Editing a minibinder against a Sel1 repeat family protein from Hypericibacter

Target sequence: MIGRAARHLPKLALALACAGALAAASPAHAGFDEGMAFYNKGDYFRALSELKPEAEAGNPLAQVQVAGIYQYGLVGAANYAEAIKWYKKAAAVGNADALLGLGVMYNLGQGVPQDKVESVKWLTLAADRLPQGPDRNRVLTALDTMKEQMSDEELARARKLVADWKPGQP

Starting binder sequence: MTEREKRLEKYKKIYKFAEKELKKLKKLLEKNPDDINLIAGVIRLERLKKLYEEYIEEYEEEEEEE

The two are predicted to dock like this:
């Protein structure tokens, strides 16, 4: 009985063993993929339910998506404190999307007082980590516009914050 | 449909969603080119699209090897 099942699955058993090694990598992605599938359907409650355990496990892509769900109030009222928490965790490992998210939140005063210096700090750090191309150039152009509205003292403070920032620091 | 085929179909749906939302955000960005919130959204969707493109390619390569 047992041997018959094994004989009927020689390629499938090998695929399952290979999939088992890839499934160890794939299960690390499975909750993220499910969460994004729900997100794409507009089922943000289920999206959050799938993404949050991944974010807690340290997946920076999940952390950014969870932060966005909270920032934009996709499961109720916006929760800026939660959004900032999750963006900071992903930013600590140098995730450019999280750095952009923090820059936006300080630019808009979401959950923090509006602060041009902090916004320019986070947007500069994000631009430094984006590949050369149109997206990086758009961020750089927006930064130039913002800096025209800043005093020399504010600009010096922003430059110091960028220079002092290290991965692993909030 | 196998679990592997269901997963690949899910990846393709996420990729297609990202393409569709990118078109919408890029239109909005044309009207508001310095809006950092729109810029951030476009960048996030571009990176999401690339991630799932890579997953689709990886999965199809594994299928061919079998």
């Amino acid at each position: 009985m047992i041997g018959r099942a094994a004989r009927h699955l020689p390629k499938l058993a090998l695929a399952l063993a290979c999939a088992g090694a890839l499934a160890a990598a794939s299960p690390a992605h499975a909750g993220f993929d499910e969460g994004m599938a729900f997100y794409n359907k507009g089922d943000y409650f289920r999206a959050l339910s799938e993404l949050k355990p991944e974010a807690e496990a340290g997946n920076p892509l999940a952390q950014v998506q969870v932060a966005g769900i909270y920032q934009y109030g996709l499961v109720g009222a916006a929760n800026y404190a939660e959004a900032i928490k999750w963006y900071k965790k992903a930013a600590a490992v140098g995730n450019a999307d999280a750095l952009l998210g923090l820059g936006v939140m300080y630019n808009l005063g979401q959950g923090v007082p509006q602060d041009k210096v902090e916004s320019v700090k986070w947007l500069t750090l994000a631009a430094d980590r984006l590949p050369q191309g149109p997206d990086r150039n758009r961020v750089l152009t927006a930064l130039d516009t913002m800096k025209e509205q800043m005093s020399d003292e504010e600009l010096a403070r922003a430059r110091k914050l960028v220079a002092d920032w290290k991965p692993g620091q909030p | 449909m196998t679990e592997r085929e269901k997963r690949l179909e899910k990846y393709k749906k996420i990729y297609k969603f990202a393409e569709k939302e990118l078109k919408k955000l890029k239109k909005l960005l044309e009207k508001n080119p310095d809006d950092i919130n729109l810029i951030a959204g476009v960048i996030r969707l571009e990176r999401l699209k690339k991630l799932y493109e890579e997953y689709i390619e990886e999965y199809e390569e594994e299928e061919e090897e079998e």

Every structure and outcome below reflects a computational prediction of the interface, and none was measured in a lab.

1. I14T, in the binder's first helix, left predicted binding about the same. The isoleucine had rested against target M36 and A37, whereas threonine hydrogen-bonded to target N40. The binder shifted, separating its Y11 from target D33 and its L29 from target R138. The new polar contact may have offset the lost packing, and the starting design remained the incumbent.

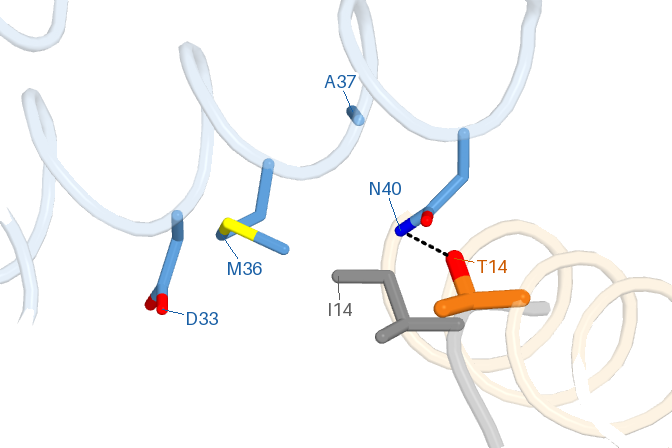
I14T is shown with the old side chain in gray, the new one in orange, and target D33, M36, A37 and N40 in blue. Dashes in these pictures mark polar contacts in a single prediction; only those that persist from model to model count as bonds in the text.

2. F17R+D34N came out level with the incumbent in the prediction. In helix 1, arginine gave up the phenylalanine's contact with target Y39 but stayed against target N40 and hydrogen-bonded to its backbone as the binder moved. In the binder's loop, D34 had only grazed target T141, A142 and T145, and asparagine brushed just T145.

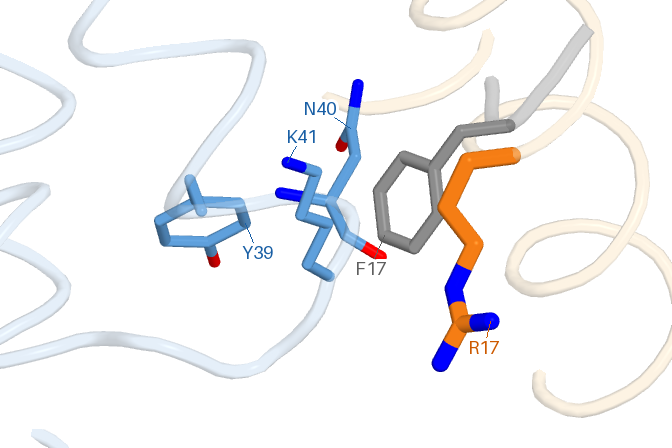
F17R is shown with target Y39, N40 and K41.

3. E62R made no appreciable difference in silico. This position, late in helix 2, had no lasting contact with the target before or after, which probably explains why a charge reversal was tolerated. Elsewhere, binder E46 picked up a salt bridge to target R138 without evident benefit.

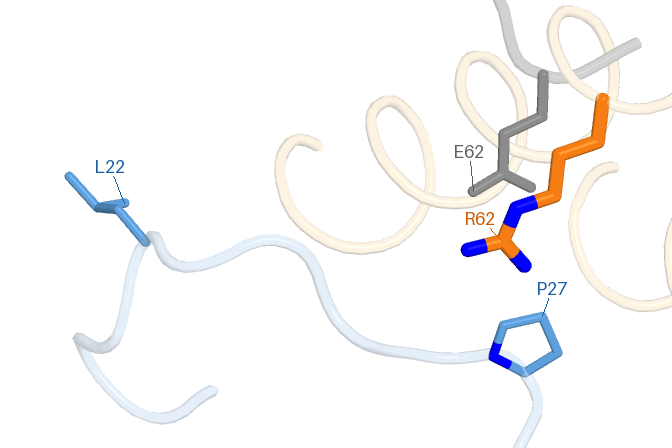
E62R is shown with target L22 and P27.

4. I14N+L48F was predicted to leave binding essentially unchanged. Like threonine, asparagine at binder position 14 exchanged packing against target M36 and A37 for a hydrogen bond to N40. In helix 2, L48 had leaned on target F32 and M36, while the larger phenylalanine found no consistent partner in the altered pose. The contacts do not explain why losing both hydrophobic patches cost so little.

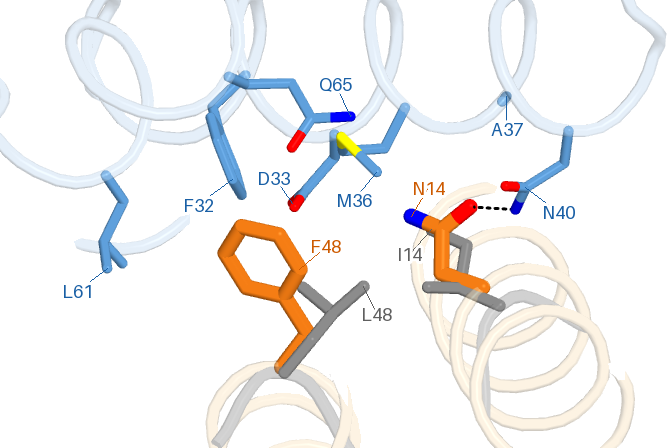
I14N+L48F is shown with target residues including F32, M36, A37 and N40.

5. K10D+F17S brought neither a predicted gain nor a loss. In helix 1, K10 had lain against target D33 and A37 and formed a salt bridge with E34, and aspartate kept none of this. Serine retained target N40 but lost Y39. As the binder resettled, its I14 reached target N40 and its L29 left target R138. Neither the lysine nor the aromatic ring appeared essential.

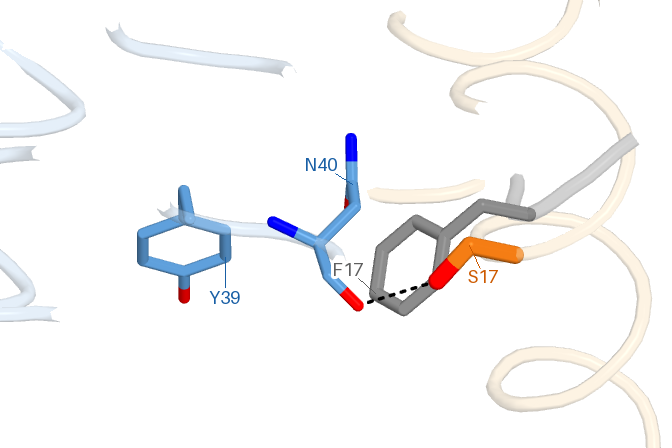
F17S is shown with target Y39 and N40.

6. I14H+N37L performed much like the incumbent in silico. Histidine preserved the packing against target M36 and A37 and added a hydrogen bond to N40. In helix 2, N37 had only skimmed target Y72 and V104, and leucine settled against Y72. Losses in the shifted pose may have cancelled these additions: binder K10 left target A37, binder L48 left target M36, and binder Y52 lost its hydrogen bond to target D33.

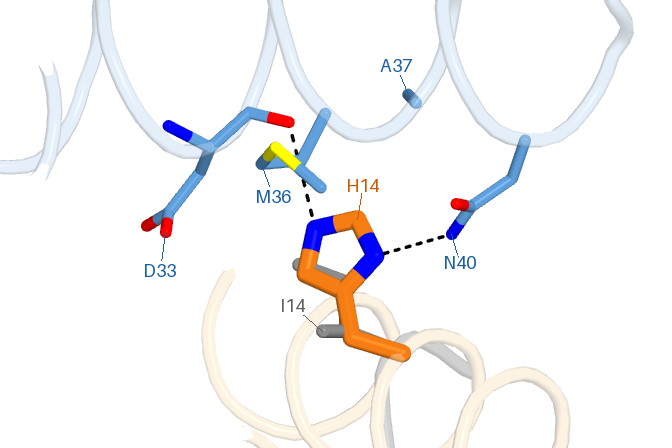
I14H is shown with target D33, M36, A37 and N40.

7. F17Y had little effect on expected affinity. Tyrosine covered target Y39 and N40 as phenylalanine had, with no new hydrogen bond from its hydroxyl. Binder I14 lost target A37, binder L29 lost target R138, and binder R44 lost its hydrogen bond to target Y87, so these particular contacts seemed dispensable here.

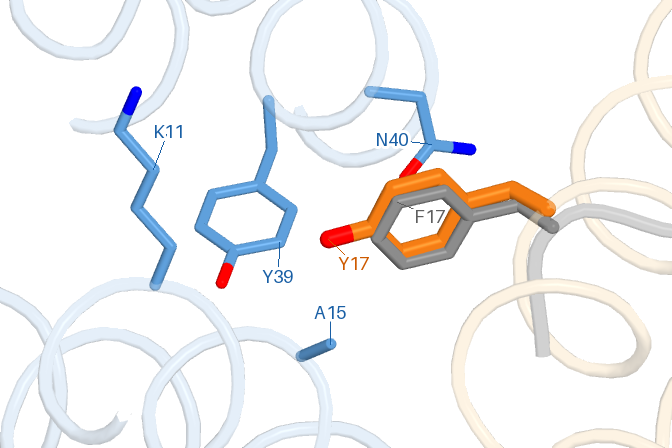
F17Y is shown with target K11, A15, Y39 and N40.

8. L51V was neutral in the prediction. The leucine, in helix 2, had made only glancing contact with target F32 and L61, and the shorter valine just reached L61. The binder moved, costing its K10 and I14 their contacts with target A37 and its L48 the contact with target M36. Position 51 apparently had little to lose by being trimmed.

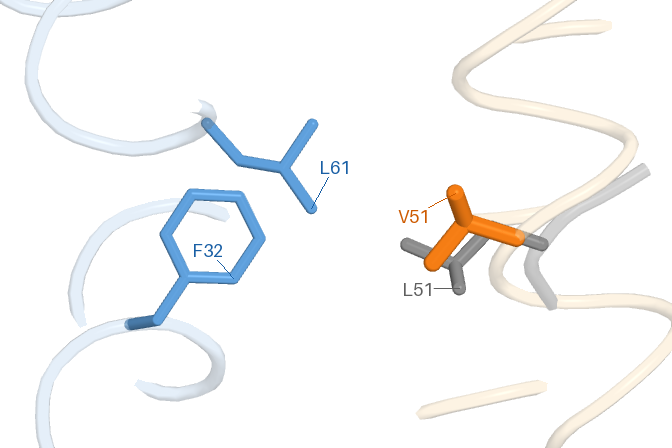
L51V is shown with target F32 and L61.

9. D34N+L51K roughly matched the incumbent's predicted binding. The binder's loop stayed in faint contact with target T141, A142 and T145, while lysine at position 51 lay against target L22 in place of F32 and L61. Binder Y11 lost its hydrogen bond to target D33, and binder I14 and L29 lost target A37 and R138, respectively. Tolerance of a charge suggests that position 51 was not tightly buried.

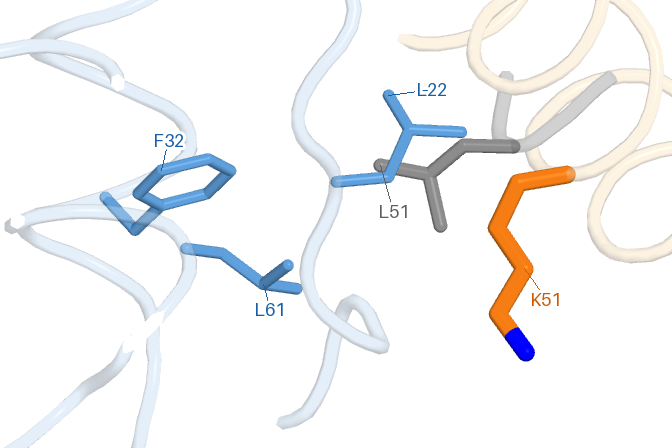
L51K is shown with target L22, F32 and L61.

10. I43L+R44D was predicted to weaken binding. In the middle of helix 2, I43 had nestled among target L100, L130 and D135. Binder R44 had packed against target V64 and D97 and hydrogen-bonded to Y87 and the V64 backbone. The edited binder could not be placed reliably, so its contacts are unknown. A short acidic side chain near target D97 is a plausible culprit, though this design did not separate the two edits.

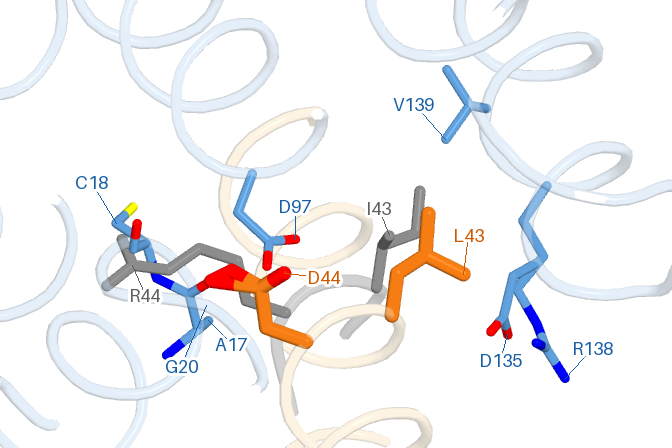
I43L+R44D is shown with target residues including D97, D135, R138 and V139.

11. Y52Q+E66D underperformed in silico. In helix 2, Y52 had pressed against target F32 and D33 and hydrogen-bonded to D33, while the binder's terminal E66 had no stable partner. No trustworthy binding arrangement emerged after the edits. Loss of the aromatic ring is the likelier cause, since glutamine can hydrogen-bond but offers much less flat packing surface.

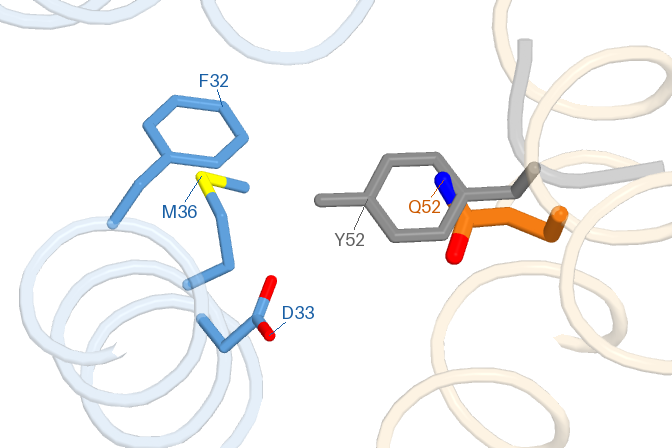
Y52Q is shown with target F32, D33 and M36.

12. R44L alone gave a predicted loss. Leucine's side chain cannot make the arginine's hydrogen bonds to target Y87 and the V64 backbone, and the binder's placement again became uncertain. Together with the design containing R44D, this suggests that the site beside target D97 favors a long, positively charged hydrogen-bond donor.

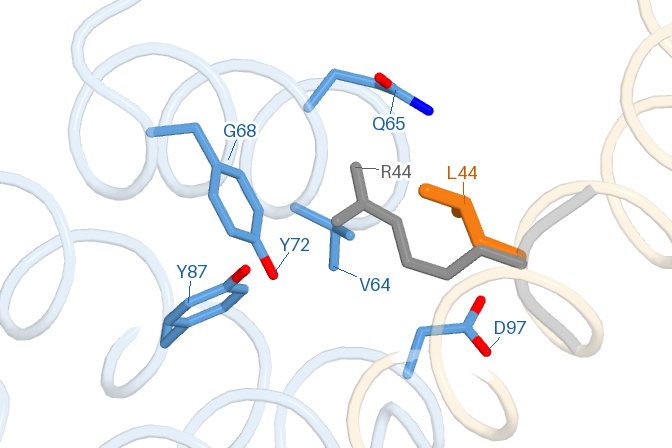
R44L is shown with target residues including V64, Y87 and D97.

13. N37E+E46K was predicted to strengthen binding greatly. Where binder N37 had hardly reached target Y72 and V104, glutamate packed against both and against target L14, hydrogen-bonded to Y72 and formed a salt bridge with target R7. Further along helix 2, E46 had sat close to the equally negative target D135, and lysine turned that likely repulsion into packing and a salt bridge. Binder Y11 lost its hydrogen bond to target D33, and binder I14 lost target A37. Either edit could account for much of the gain, and both were carried forward in the new incumbent.

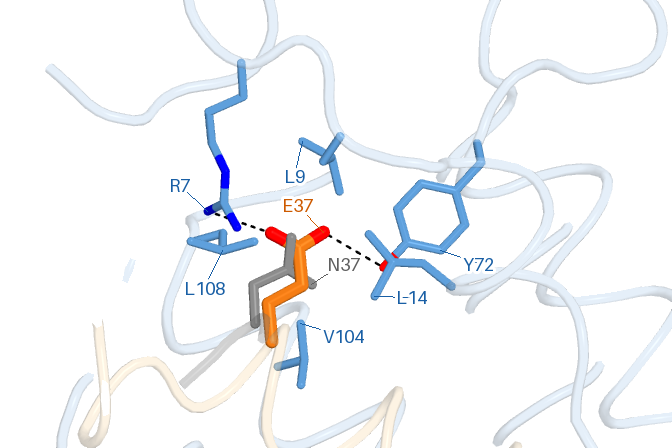
N37E is shown with target residues including R7, L14, Y72 and V104.

14. L45H came out ahead in the prediction. The leucine in helix 2 had touched target L16, whereas histidine made no persistent contact. The binder repositioned, bringing its Y11 onto target H29, its I14 onto target D33, and its D34 into a hydrogen bond with target T145. The benefit was probably indirect, arising from the new pose, and L45H joined the incumbent.

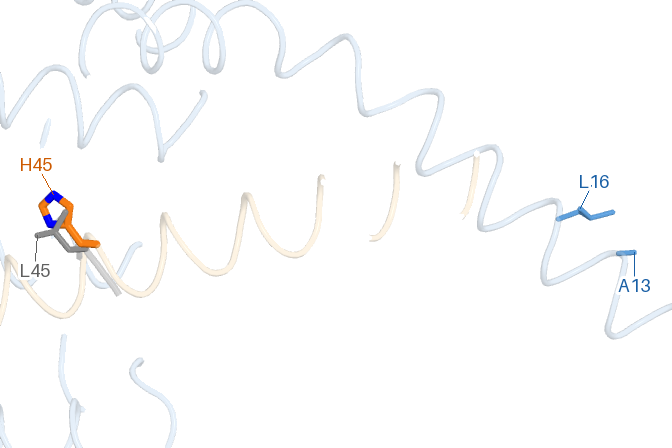
L45H is shown with target A13 and L16.

15. L29I+Y55W was expected to reduce affinity sharply. Isoleucine, late in helix 1, still met target R138, and tryptophan in helix 2 still met target H29. The pose changed and binder L48 came away from target M36, but that hardly explains so large a loss. A β-branched residue in a helix or a bulkier ring could have disturbed the fit, and neither edit was tested alone.

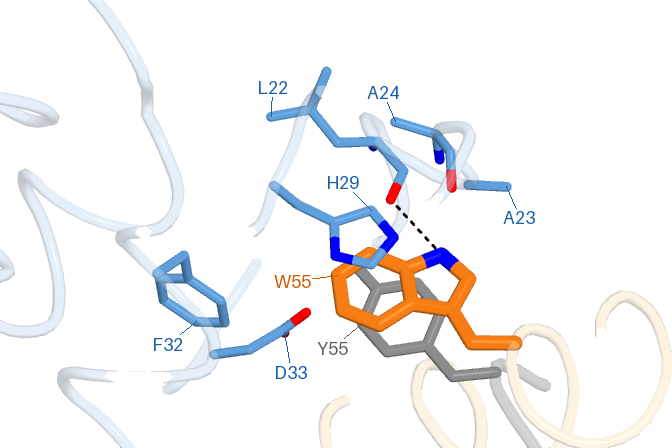
Y55W is shown with target residues including H29, F32 and D33.

16. K26E+R47T outperformed the incumbent in silico. Position 26, in helix 1, had no regular target partner with either side chain. In helix 2, R47 had packed against target D97 and formed a salt bridge with it, and threonine made a hydrogen bond instead. Binder R44 exchanged its packing against D97 for a backbone hydrogen bond, and binder L48 regained target F32. The smaller residue may have let the helix seat better, although K26E could also have contributed. Both edits were kept.

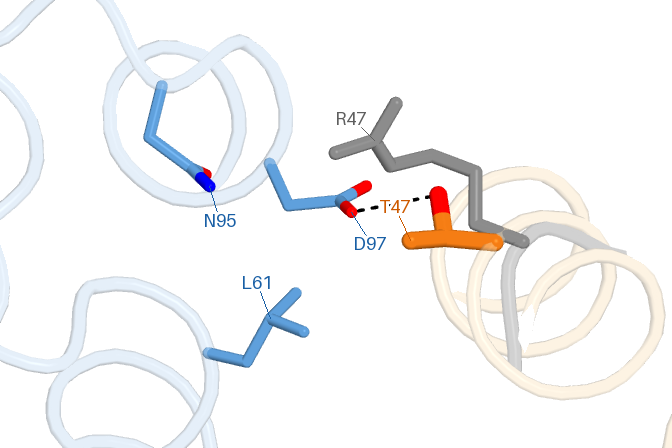
R47T is shown with target L61, N95 and D97.

17. I39Y+L51M produced a large predicted loss. Both helix 2 positions actually gained contacts: tyrosine extended from target R138 to V139 and A142, and methionine packed against target F32 and L61, which leucine had only brushed. However, binder R7 left target P27, binder D34 lost its hydrogen bond to target T145, and binder R44 lost its backbone hydrogen bond to target D97. Extra local packing may have come at the expense of the wider fit.

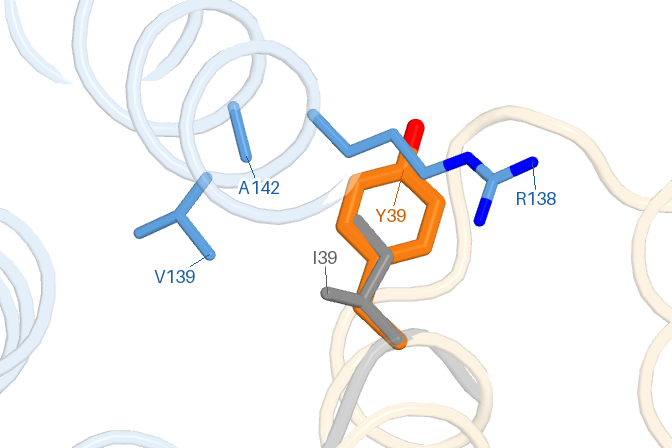
I39Y is shown with target R138, V139 and A142.

18. Y52I fell far behind in the prediction. Isoleucine kept neither the tyrosine's packing against target F32 and D33 nor its hydrogen bond to D33. The binder shifted, and its R7, K10 and Y11 lost their packing against target P27, D33 and H29, respectively. New polar links from binder R7 and Y11 to target D33, and from binder R44 to the target D97 backbone, did not compensate. This single edit supports the earlier suspicion that the tyrosine is an anchor.

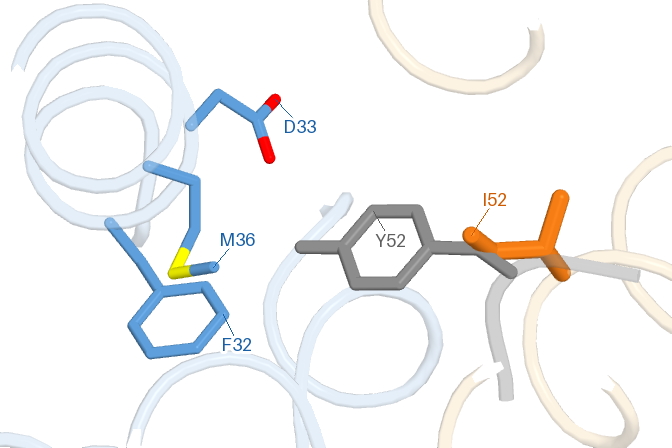
Y52I is shown with target F32, D33 and M36.

The best design overall was design 16, which carried N37E+E46K, L45H and K26E+R47T and was predicted to bind far better than the starting binder.

Final binder sequence: MTEREKRLEKYKKIYKFAEKELKKLEKLLEKNPDDIELIAGVIRHKTLKKLYEEYIEEYEEEEEEE

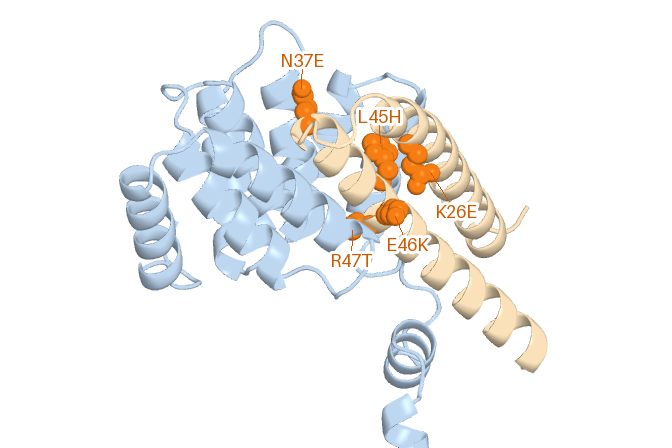
The final complex is shown with the target in pale blue, the binder in pale orange, and side chains that differ from the start as orange spheres.

The predictions favor a binder anchored through helix 2. The clearest preferences are for a long, cationic hydrogen-bond donor at binder R44, facing target V64, Y87 and D97, and a hydrogen-bonding aromatic at binder Y52, facing target F32 and D33. Binder I36, A40, I43 and L48 supplied hydrophobic packing in the final model, though none was tested alone.

The predictions also favor matching the target's local polar groups: glutamate at binder position 37 beside target Y72, lysine at 46 beside target D135, and a small hydroxyl at 47 beside target D97. Each arrived in a pair of edits, so its own share is uncertain. Histidine was preferred to leucine at binder position 45 despite lacking a lasting contact. Binder positions 10, 14 and 17 in helix 1 accepted varied side chains without a predicted gain.

The changes to avoid, on these predictions, are replacing binder R44 or Y52 with aliphatic residues and making the pairs I43L+R44D, Y52Q+E66D, L29I+Y55W or I39Y+L51M. The last two put larger rings on helix 2 and kept or added local contacts, yet both greatly weakened predicted binding.